# Shaping a nanobody against a fimbrial operon regulator

The starting design is a nanobody that rests all three of its binding loops, the CDRs, on a fimbrial operon regulator from Morganellaceae.

Target sequence: MIKYNVNEEFVRASQRVNDINKLIGFFLKDIRKSNNLTGEEIAKKLDISQQQWSRYERGVNKLSLDKLLVILLILDVSPHEVLDYLFDYIATEVKKENALDAMIFT

Starting design: QVQLVESGGGVVQPGRSLRLSCAASGFIFSIYRMGWYRQAPGKQRELVASISGPRGDANYADSVKGRFTISRDNSKNTMYLQMNSLKPEDTAVYYCAKLRWSGSGFVPDYWGQGTQVTVSS

A model of the two together, with the target as the first chain:
Amino acid sequence: MIKYNVNEEFVRASQRVNDINKLIGFFLKDIRKSNNLTGEEIAKKLDISQQQWSRYERGVNKLSLDKLLVILLILDVSPHEVLDYLFDYIATEVKKENALDAMIFT
Amino acid sequence: QVQLVESGGGVVQPGRSLRLSCAASGFIFSIYRMGWYRQAPGKQRELVASISGPRGDANYADSVKGRFTISRDNSKNTMYLQMNSLKPEDTAVYYCAKLRWSGSGFVPDYWGQGTQVTVSS
């Protein structure tokens, strides 16, 4: 088991994640590619423009929870997979933050 | 169905190298943290190394830092463990694991069958 101090360290690390929308965008791009879909094809499934889909993947546009749920349903992706991905990223940032803090206090 | 199949174990002399592979199927490999664990006779299974899904960042147990390298090839759905400068205390069954977030850390969700690594003269 890999354990973290979820209270203080995770809150601090999550506040350093400047653009959660960009992280969700990376997730969506990985899932789209694993399904062998183009940006145009997935945009058509969602009844949006390819430009709007590209903005979601790049994290430029905020993605509402209801739109995220529709995307996950269309891609047959469990919400748990999104959360695992996000917390994995935050946990990695916690590890980096602790190393930097140690250097600062020496 | 999630399947993890380890390979590459064997018997080697101290100071030699081995490379373990874990072939994964039944899930979207690229988005999950994966780990290598080992279990020596009479001991509990311990984490050796893990590798994140989002960026492929590696973490290592202190006992293997500098000697072992974890990696992944998402195009092949395969995780690797390069084990250099092997010692008798590295003798164990090595397991591949798919990890999940438990609320306070990552825990094994699914296991492979294991592959034996034996380091002896």

Every structure and binding effect here comes from computation, not experiment. Residues are numbered sequentially along each chain, without an antibody scheme.

CDR1 lies against target F27, I31, E81 and Y85, while CDR2 follows a target helix from Y85 to K96. CDR3 meets target D84, F87 and the target's N-terminal segment. All three loops touch target D88. Each trial substitutes binder residues in the working design, meaning the best variant so far.

## Trial 1: I28L/S104Y

Problem: Binder I28 in CDR1 rests on target I31, and binder S104 in CDR3 shares a backbone hydrogen bond with target Y4. Does I28L/S104Y make the binder stick better?

Solution: No, predicted binding is far worse. The variant cannot be placed reliably on the target, so there are no contacts to show which substitution is responsible.

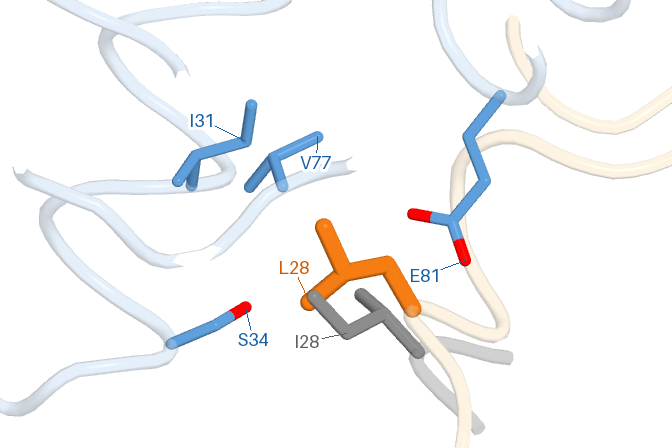
I28L beside target I31, S34, V77 and E81, with the old side chain gray, the new one orange and target residues blue. The close-ups each come from a single predicted structure, whose polar contacts are dashed; the description keeps to bonds found in a majority of the models.

## Trial 2: R55T

Problem: Binder R55 in CDR2 lies against target Y89 and forms a salt bridge with target E93, close to the positive charge of target K96. Does R55T help or hurt?

Solution: It helps predicted binding greatly, and R55T enters the working design. Threonine touches target Y89 and T92, while binder S52 gains a hydrogen bond to target D88. A compact, neutral side chain may fit this helix better and relieve repulsion from target K96, outweighing the lost salt bridge.

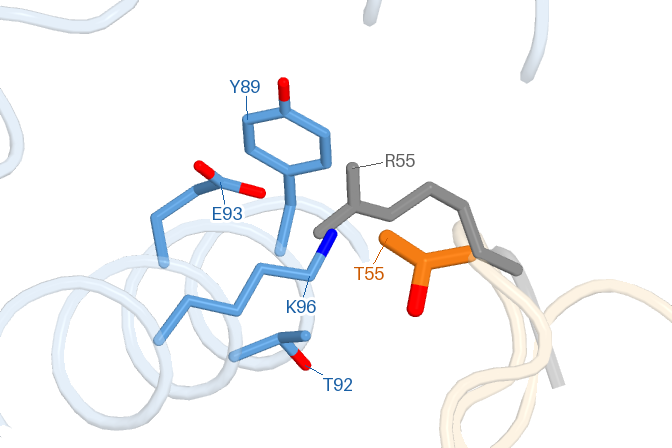
R55T with target Y89, T92, E93 and K96.

## Trial 3: S104I

Problem: Binder S104 pairs its backbone with that of target Y4. Is S104I an improvement or a regression?

Solution: Neither; it is predicted to perform on par and is not kept. Isoleucine finds no lasting contact. Binder W101 loses touch with target F10, while binder S30 gains a hydrogen bond to target D30, so losses and gains may cancel.

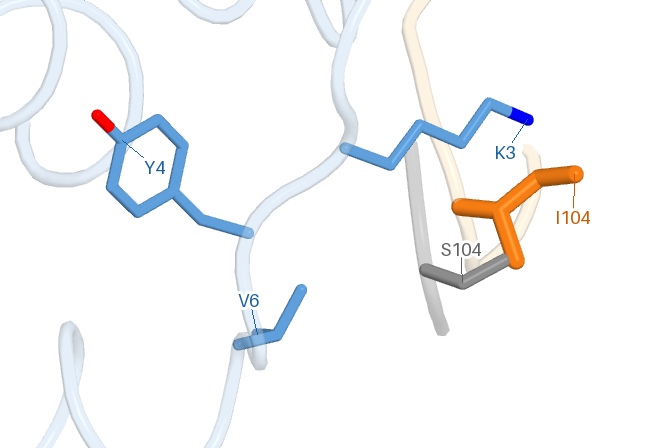
S104I with target K3, Y4 and V6.

## Trial 4: R33N/W101K

Problem: Binder R33 in CDR1 makes a salt bridge with target D88 and a hydrogen bond to target T92. Binder W101 in CDR3 nestles among target Y4, F10, D84 and F87. Does R33N/W101K strengthen or weaken the complex?

Solution: It weakens the modelled complex severely, leaving no dependable binding arrangement. Removing a charge pair and a broad aromatic surface probably strips away central support, though their separate costs are unknown.

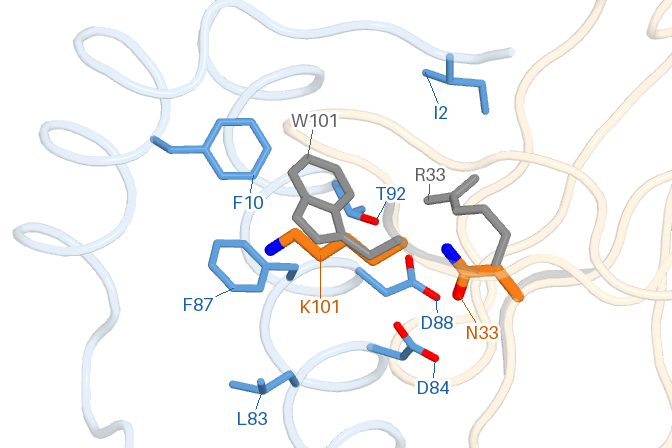
R33N/W101K laid onto the earlier design's pose, near target F10, D84, F87, D88 and T92.

## Trial 5: N59Q/S104I

Problem: Binder N59 in CDR2 leans on target K95, and binder S104 has its backbone bond to target Y4. What's the verdict on N59Q/S104I?

Solution: Neutral, with predicted binding essentially unchanged. Glutamine still reaches target K95, suggesting that either amide serves, and isoleucine again has no steady partner. The working design stays as it is.

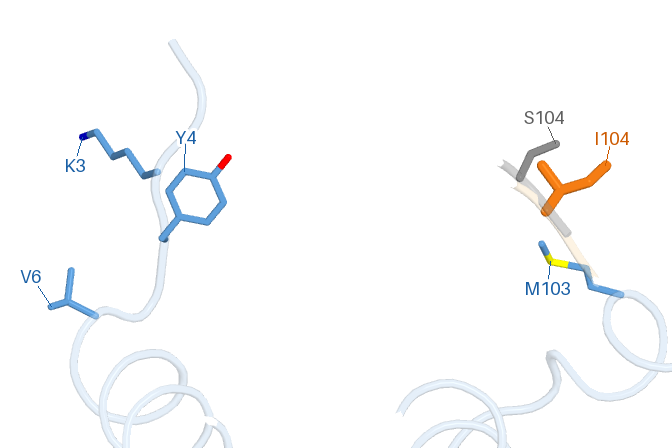
S104I with target K3, Y4, V6 and M103.

## Trial 6: I28T/S102M

Problem: In the working design, binder I28 touches target I31 and S34, while binder S102 in CDR3 has no consistent contact. Does I28T/S102M make the binder stick better?

Solution: No, predicted binding stays roughly where it was, and the pair is set aside. Threonine keeps both contacts and adds a hydrogen bond to target S34; methionine remains unengaged. Binder Y32 now touches target D84, and the backbone of binder A58 bonds to target K95. New hydrogen bonds may gain little when they replace bonds to water.

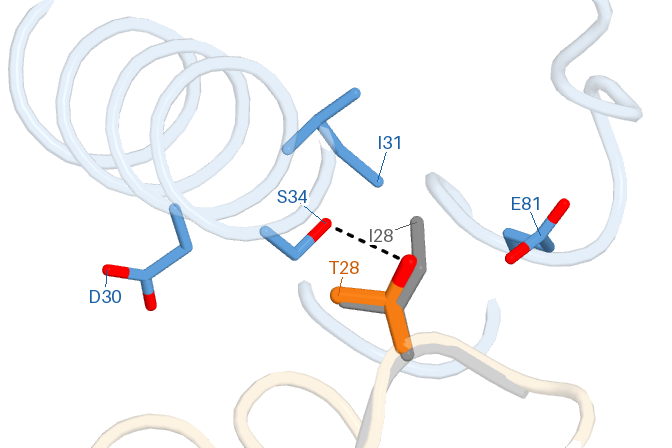
I28T with target D30, I31, S34 and E81.

## Trial 7: D57Y

Problem: Binder D57 in CDR2 sits against target T92 and forms a salt bridge with target K96. Does D57Y help or hurt?

Solution: Neither, by prediction, so aspartate stays. Tyrosine spreads across target T92, K95 and L100, perhaps replacing the salt bridge with packing of similar value. Elsewhere, binder Y32 meets target D84 and binder Y37 meets target F105 and T106, while binder S104 loses its bond to target Y4.

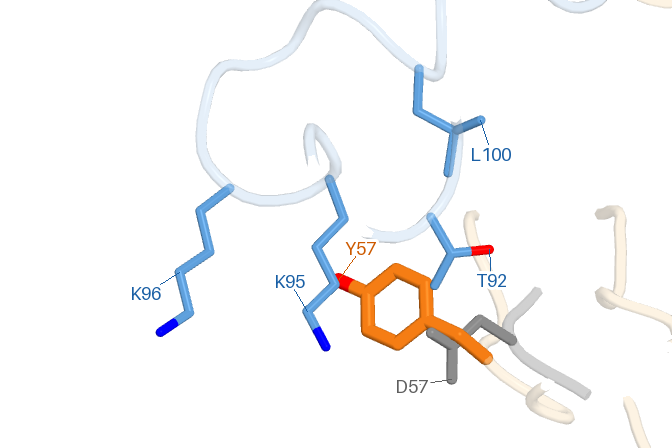
D57Y with target T92, K95, K96 and L100.

## Trial 8: I28F/P54F

Problem: Binder I28 contacts target I31 and S34, and binder P54 in CDR2 fits against target Y85, D88 and Y89. Is I28F/P54F an improvement or a regression?

Solution: A large predicted regression, with no trustworthy placement of the binder. Either phenyl ring might crowd its site, and losing proline might loosen CDR2. This trial cannot separate those possibilities.

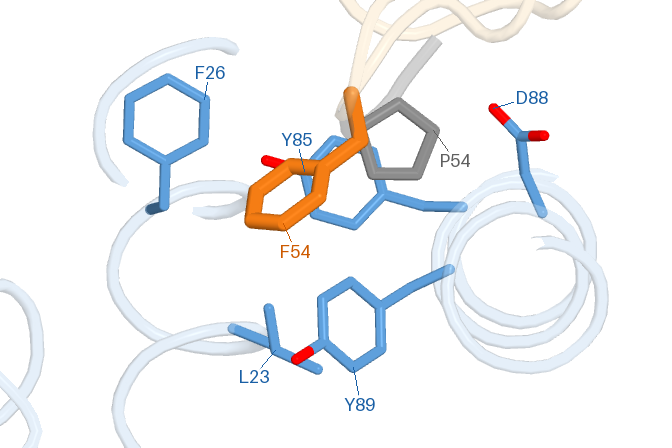
P54F with target L23, F26, Y85, D88 and Y89.

## Trial 9: T55G/D57E

Problem: Binder T55 touches target Y89 and T92. Binder D57 also touches target T92 and pairs with the charge of target K96. Does T55G/D57E strengthen or weaken the complex?

Solution: It weakens it sharply in the prediction, and the binder's position becomes uncertain. Glycine removes side-chain packing and frees the backbone, while glutamate carries its charge farther out. Either could disturb how CDR2 follows the helix.

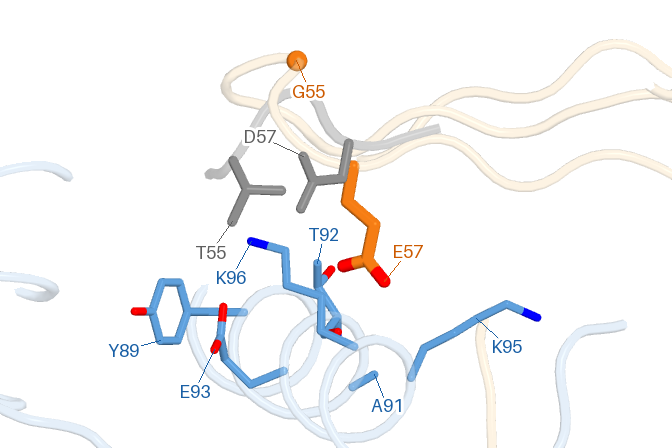
T55G/D57E laid onto the earlier design's pose, near target Y89, T92, E93, K95 and K96.

## Trial 10: T55I/G103N

Problem: Binder T55 rests on target Y89 and T92, while binder G103 in CDR3 only grazes target V6. What's the verdict on T55I/G103N?

Solution: Unfavourable, with weaker predicted binding. Both positions keep their partners, but binder F106 comes away from target F87. That lost aromatic contact may matter, although it cannot be assigned to either substitution.

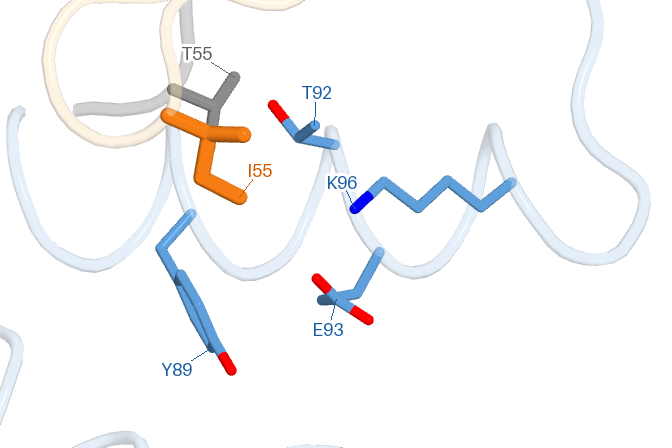
T55I with target Y89, T92, E93 and K96.

## Trial 11: S104Y/G105S

Problem: Binder S104 bonds to the backbone of target Y4, and its neighbour G105 brushes target I2, K3 and Y4. Does S104Y/G105S make the binder stick better?

Solution: No, computed binding holds about level, and neither substitution is kept. Tyrosine skims target V6 and I104, and serine settles against target I104. Binder framework residues Y37 and L47 reach target T106 and F105, respectively. Contacts with the target's C-terminal tail may compensate for those lost near its N-terminus.

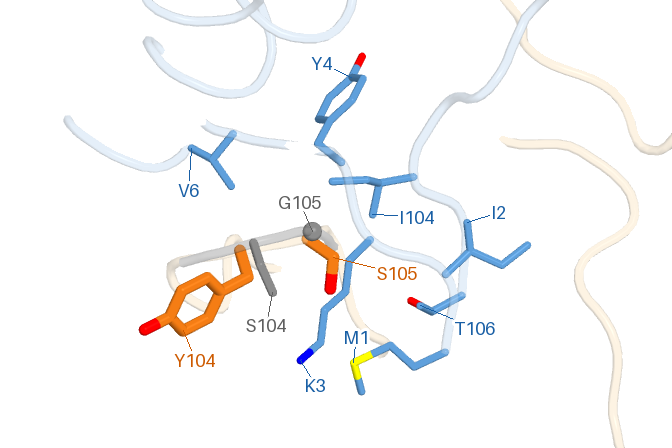
S104Y/G105S with target I2, K3, Y4, V6, I104 and T106.

## Trial 12: G105R/F106Y

Problem: Binder G105 lightly touches the target's N-terminal segment. Next to it in CDR3, F106 presses on target F87 and D88 and shares a backbone hydrogen bond with target I2. Does G105R/F106Y help or hurt?

Solution: It hurts predicted binding. The binder shifts, bringing both new residues to the target's tail, and tyrosine hydrogen-bonds to the backbone of target D84 and D88. Binder R33 and N59 also reach target F105, while the bond to target Y4 disappears. These contacts do not readily explain the decline.

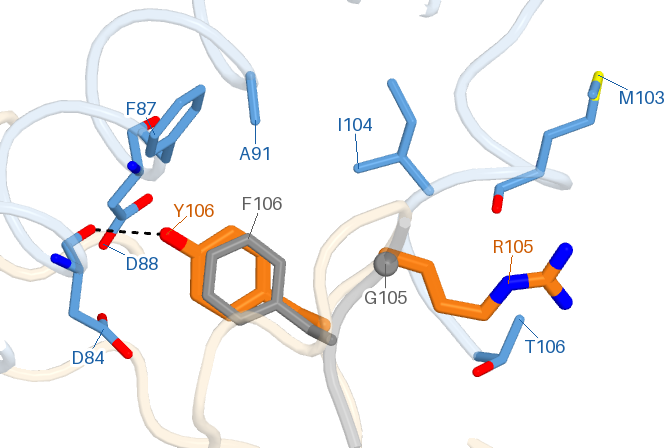
G105R/F106Y with target D84, F87, D88 and I104.

## Trial 13: G53D

Problem: Binder G53 in CDR2 hydrogen-bonds through its backbone to target D88. Is G53D an improvement or a regression?

Solution: A severe regression in predicted binding, and no convincing complex emerges. The likely cause is a carboxylate forced close to target D88, where like charges repel and room may be limited.

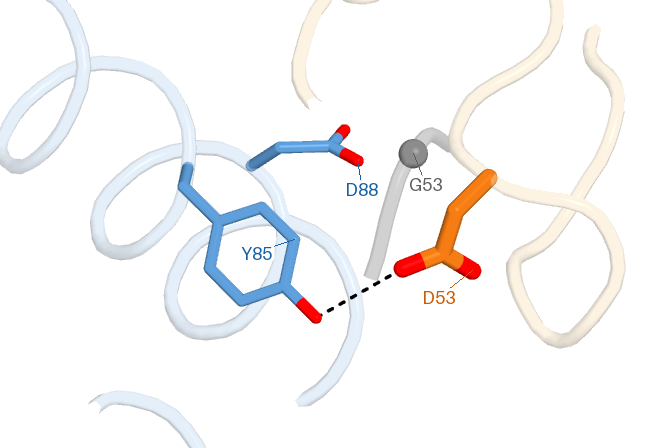
G53D with target Y85 and D88.

## Trial 14: S102P

Problem: Binder S102 makes no sustained contact with the target. Does S102P strengthen or weaken the complex?

Solution: It weakens the modelled complex. Proline finds no partner either, and binder F106 loses its contact with target F87. Proline restricts the backbone, so it may reshape CDR3 and affect the interface from a distance.

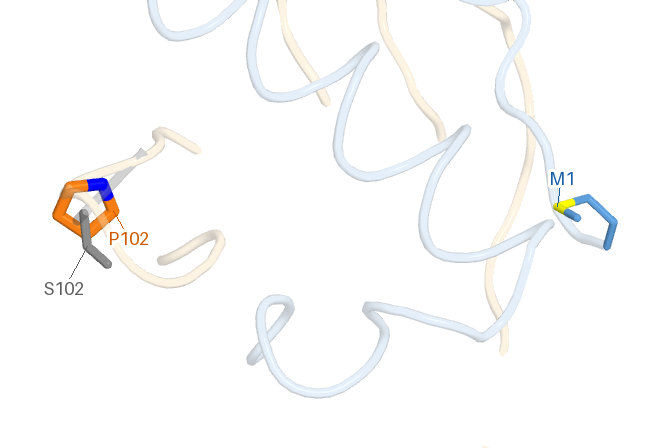
S102P with target M1.

## Trial 15: F106E

Problem: Binder F106 lies against target F87 and D88, with its backbone bonded to target I2. What's the verdict on F106E?

Solution: Unfavourable: binding is expected to weaken. Those contacts vanish, and glutamate puts a negative charge near target D88. Lost aromatic packing and added repulsion probably both contribute.

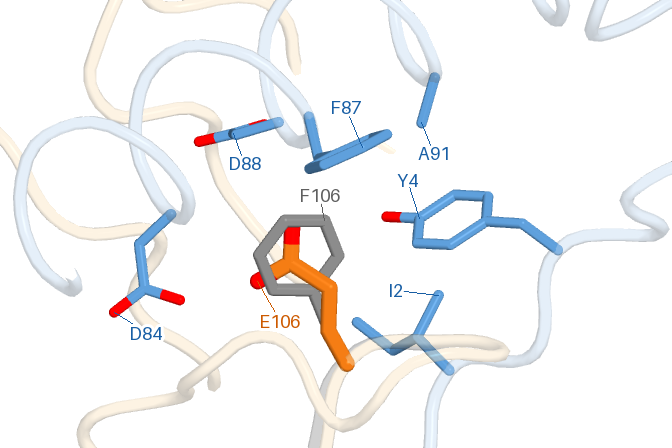
F106E with target I2, D84, F87 and D88.

## Trial 16: Y32N/S104V

Problem: Binder Y32 in CDR1 leans on target E81 and hydrogen-bonds to it, while binder S104 bonds to the backbone of target Y4. Does Y32N/S104V make the binder stick better?

Solution: Yes, it improves predicted binding, and both substitutions join the working design. Asparagine retains a hydrogen bond to target E81, and valine has no stable contact. The binder shifts, and its N59 gains a hydrogen bond to target K95. Better overall seating may explain the gain, but neither substitution can be credited alone.

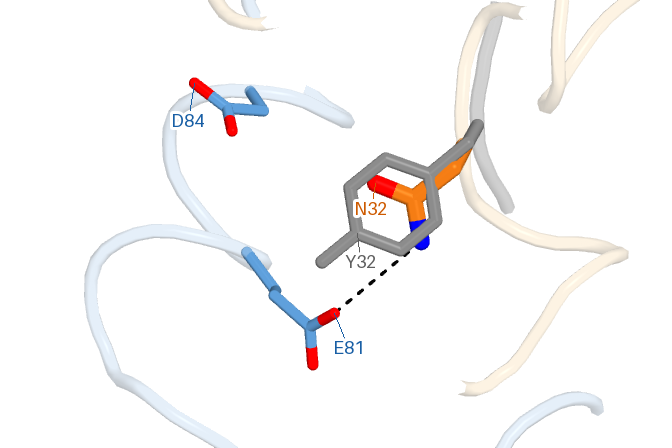
Y32N with target E81 and D84.

## Trial 17: G53A

Problem: Binder G53 meets target D88 through a backbone hydrogen bond. Does G53A help or hurt?

Solution: It helps predicted binding and is carried forward. Alanine preserves the bond and adds contact with target Y85. Its methyl group probably fills a small space without the charge or bulk of aspartate.

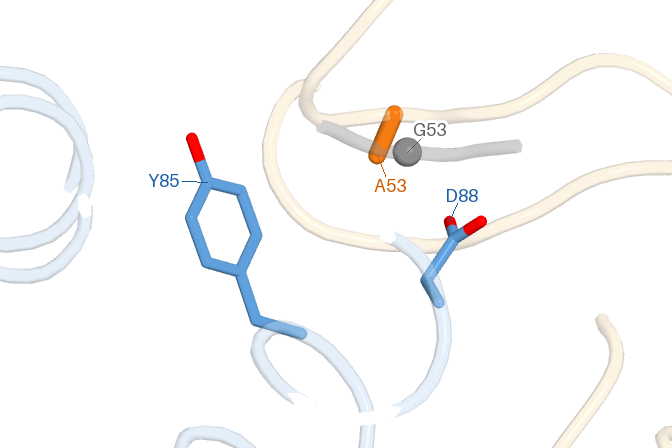
G53A with target Y85 and D88.

## What the target wants from a binder

The best design overall carries Y32N/G53A/R55T/S104V and is predicted to bind far better than the start.

Final design: QVQLVESGGGVVQPGRSLRLSCAASGFIFSINRMGWYRQAPGKQRELVASISAPTGDANYADSVKGRFTISRDNSKNTMYLQMNSLKPEDTAVYYCAKLRWSGVGFVPDYWGQGTQVTVSS

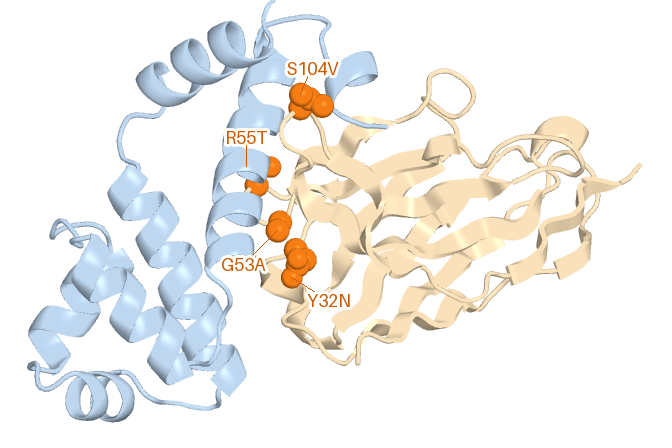
The whole final complex, with the target pale blue, the binder pale orange and side chains that differ from the start as orange spheres.

The predictions favour an interface centred on target D88, which takes a salt bridge from binder R33 and hydrogen bonds from binder S52 and the A53 backbone. Along target Y85, Y89 and T92, they favour compact, neutral binder residues: alanine at 53, the existing proline at 54 and threonine at 55.

Aromatic binder residues W101 and F106 cover target F87. Around this core, the binder's hydrophobic I31 meets target F27 and Y85, and its framework Y37 and L47 hold the target's C-terminal tail. Binder positions 59 and 104 tolerate some variety, as do 28 with threonine and 57 with tyrosine.

The predictions argue against acidic side chains at binder 53 or 106, arginine at 55 and proline at 102. Paired substitutions also suggest caution about leucine or phenylalanine at binder 28, bulk at 54, glycine or isoleucine at 55, and replacing R33 and W101.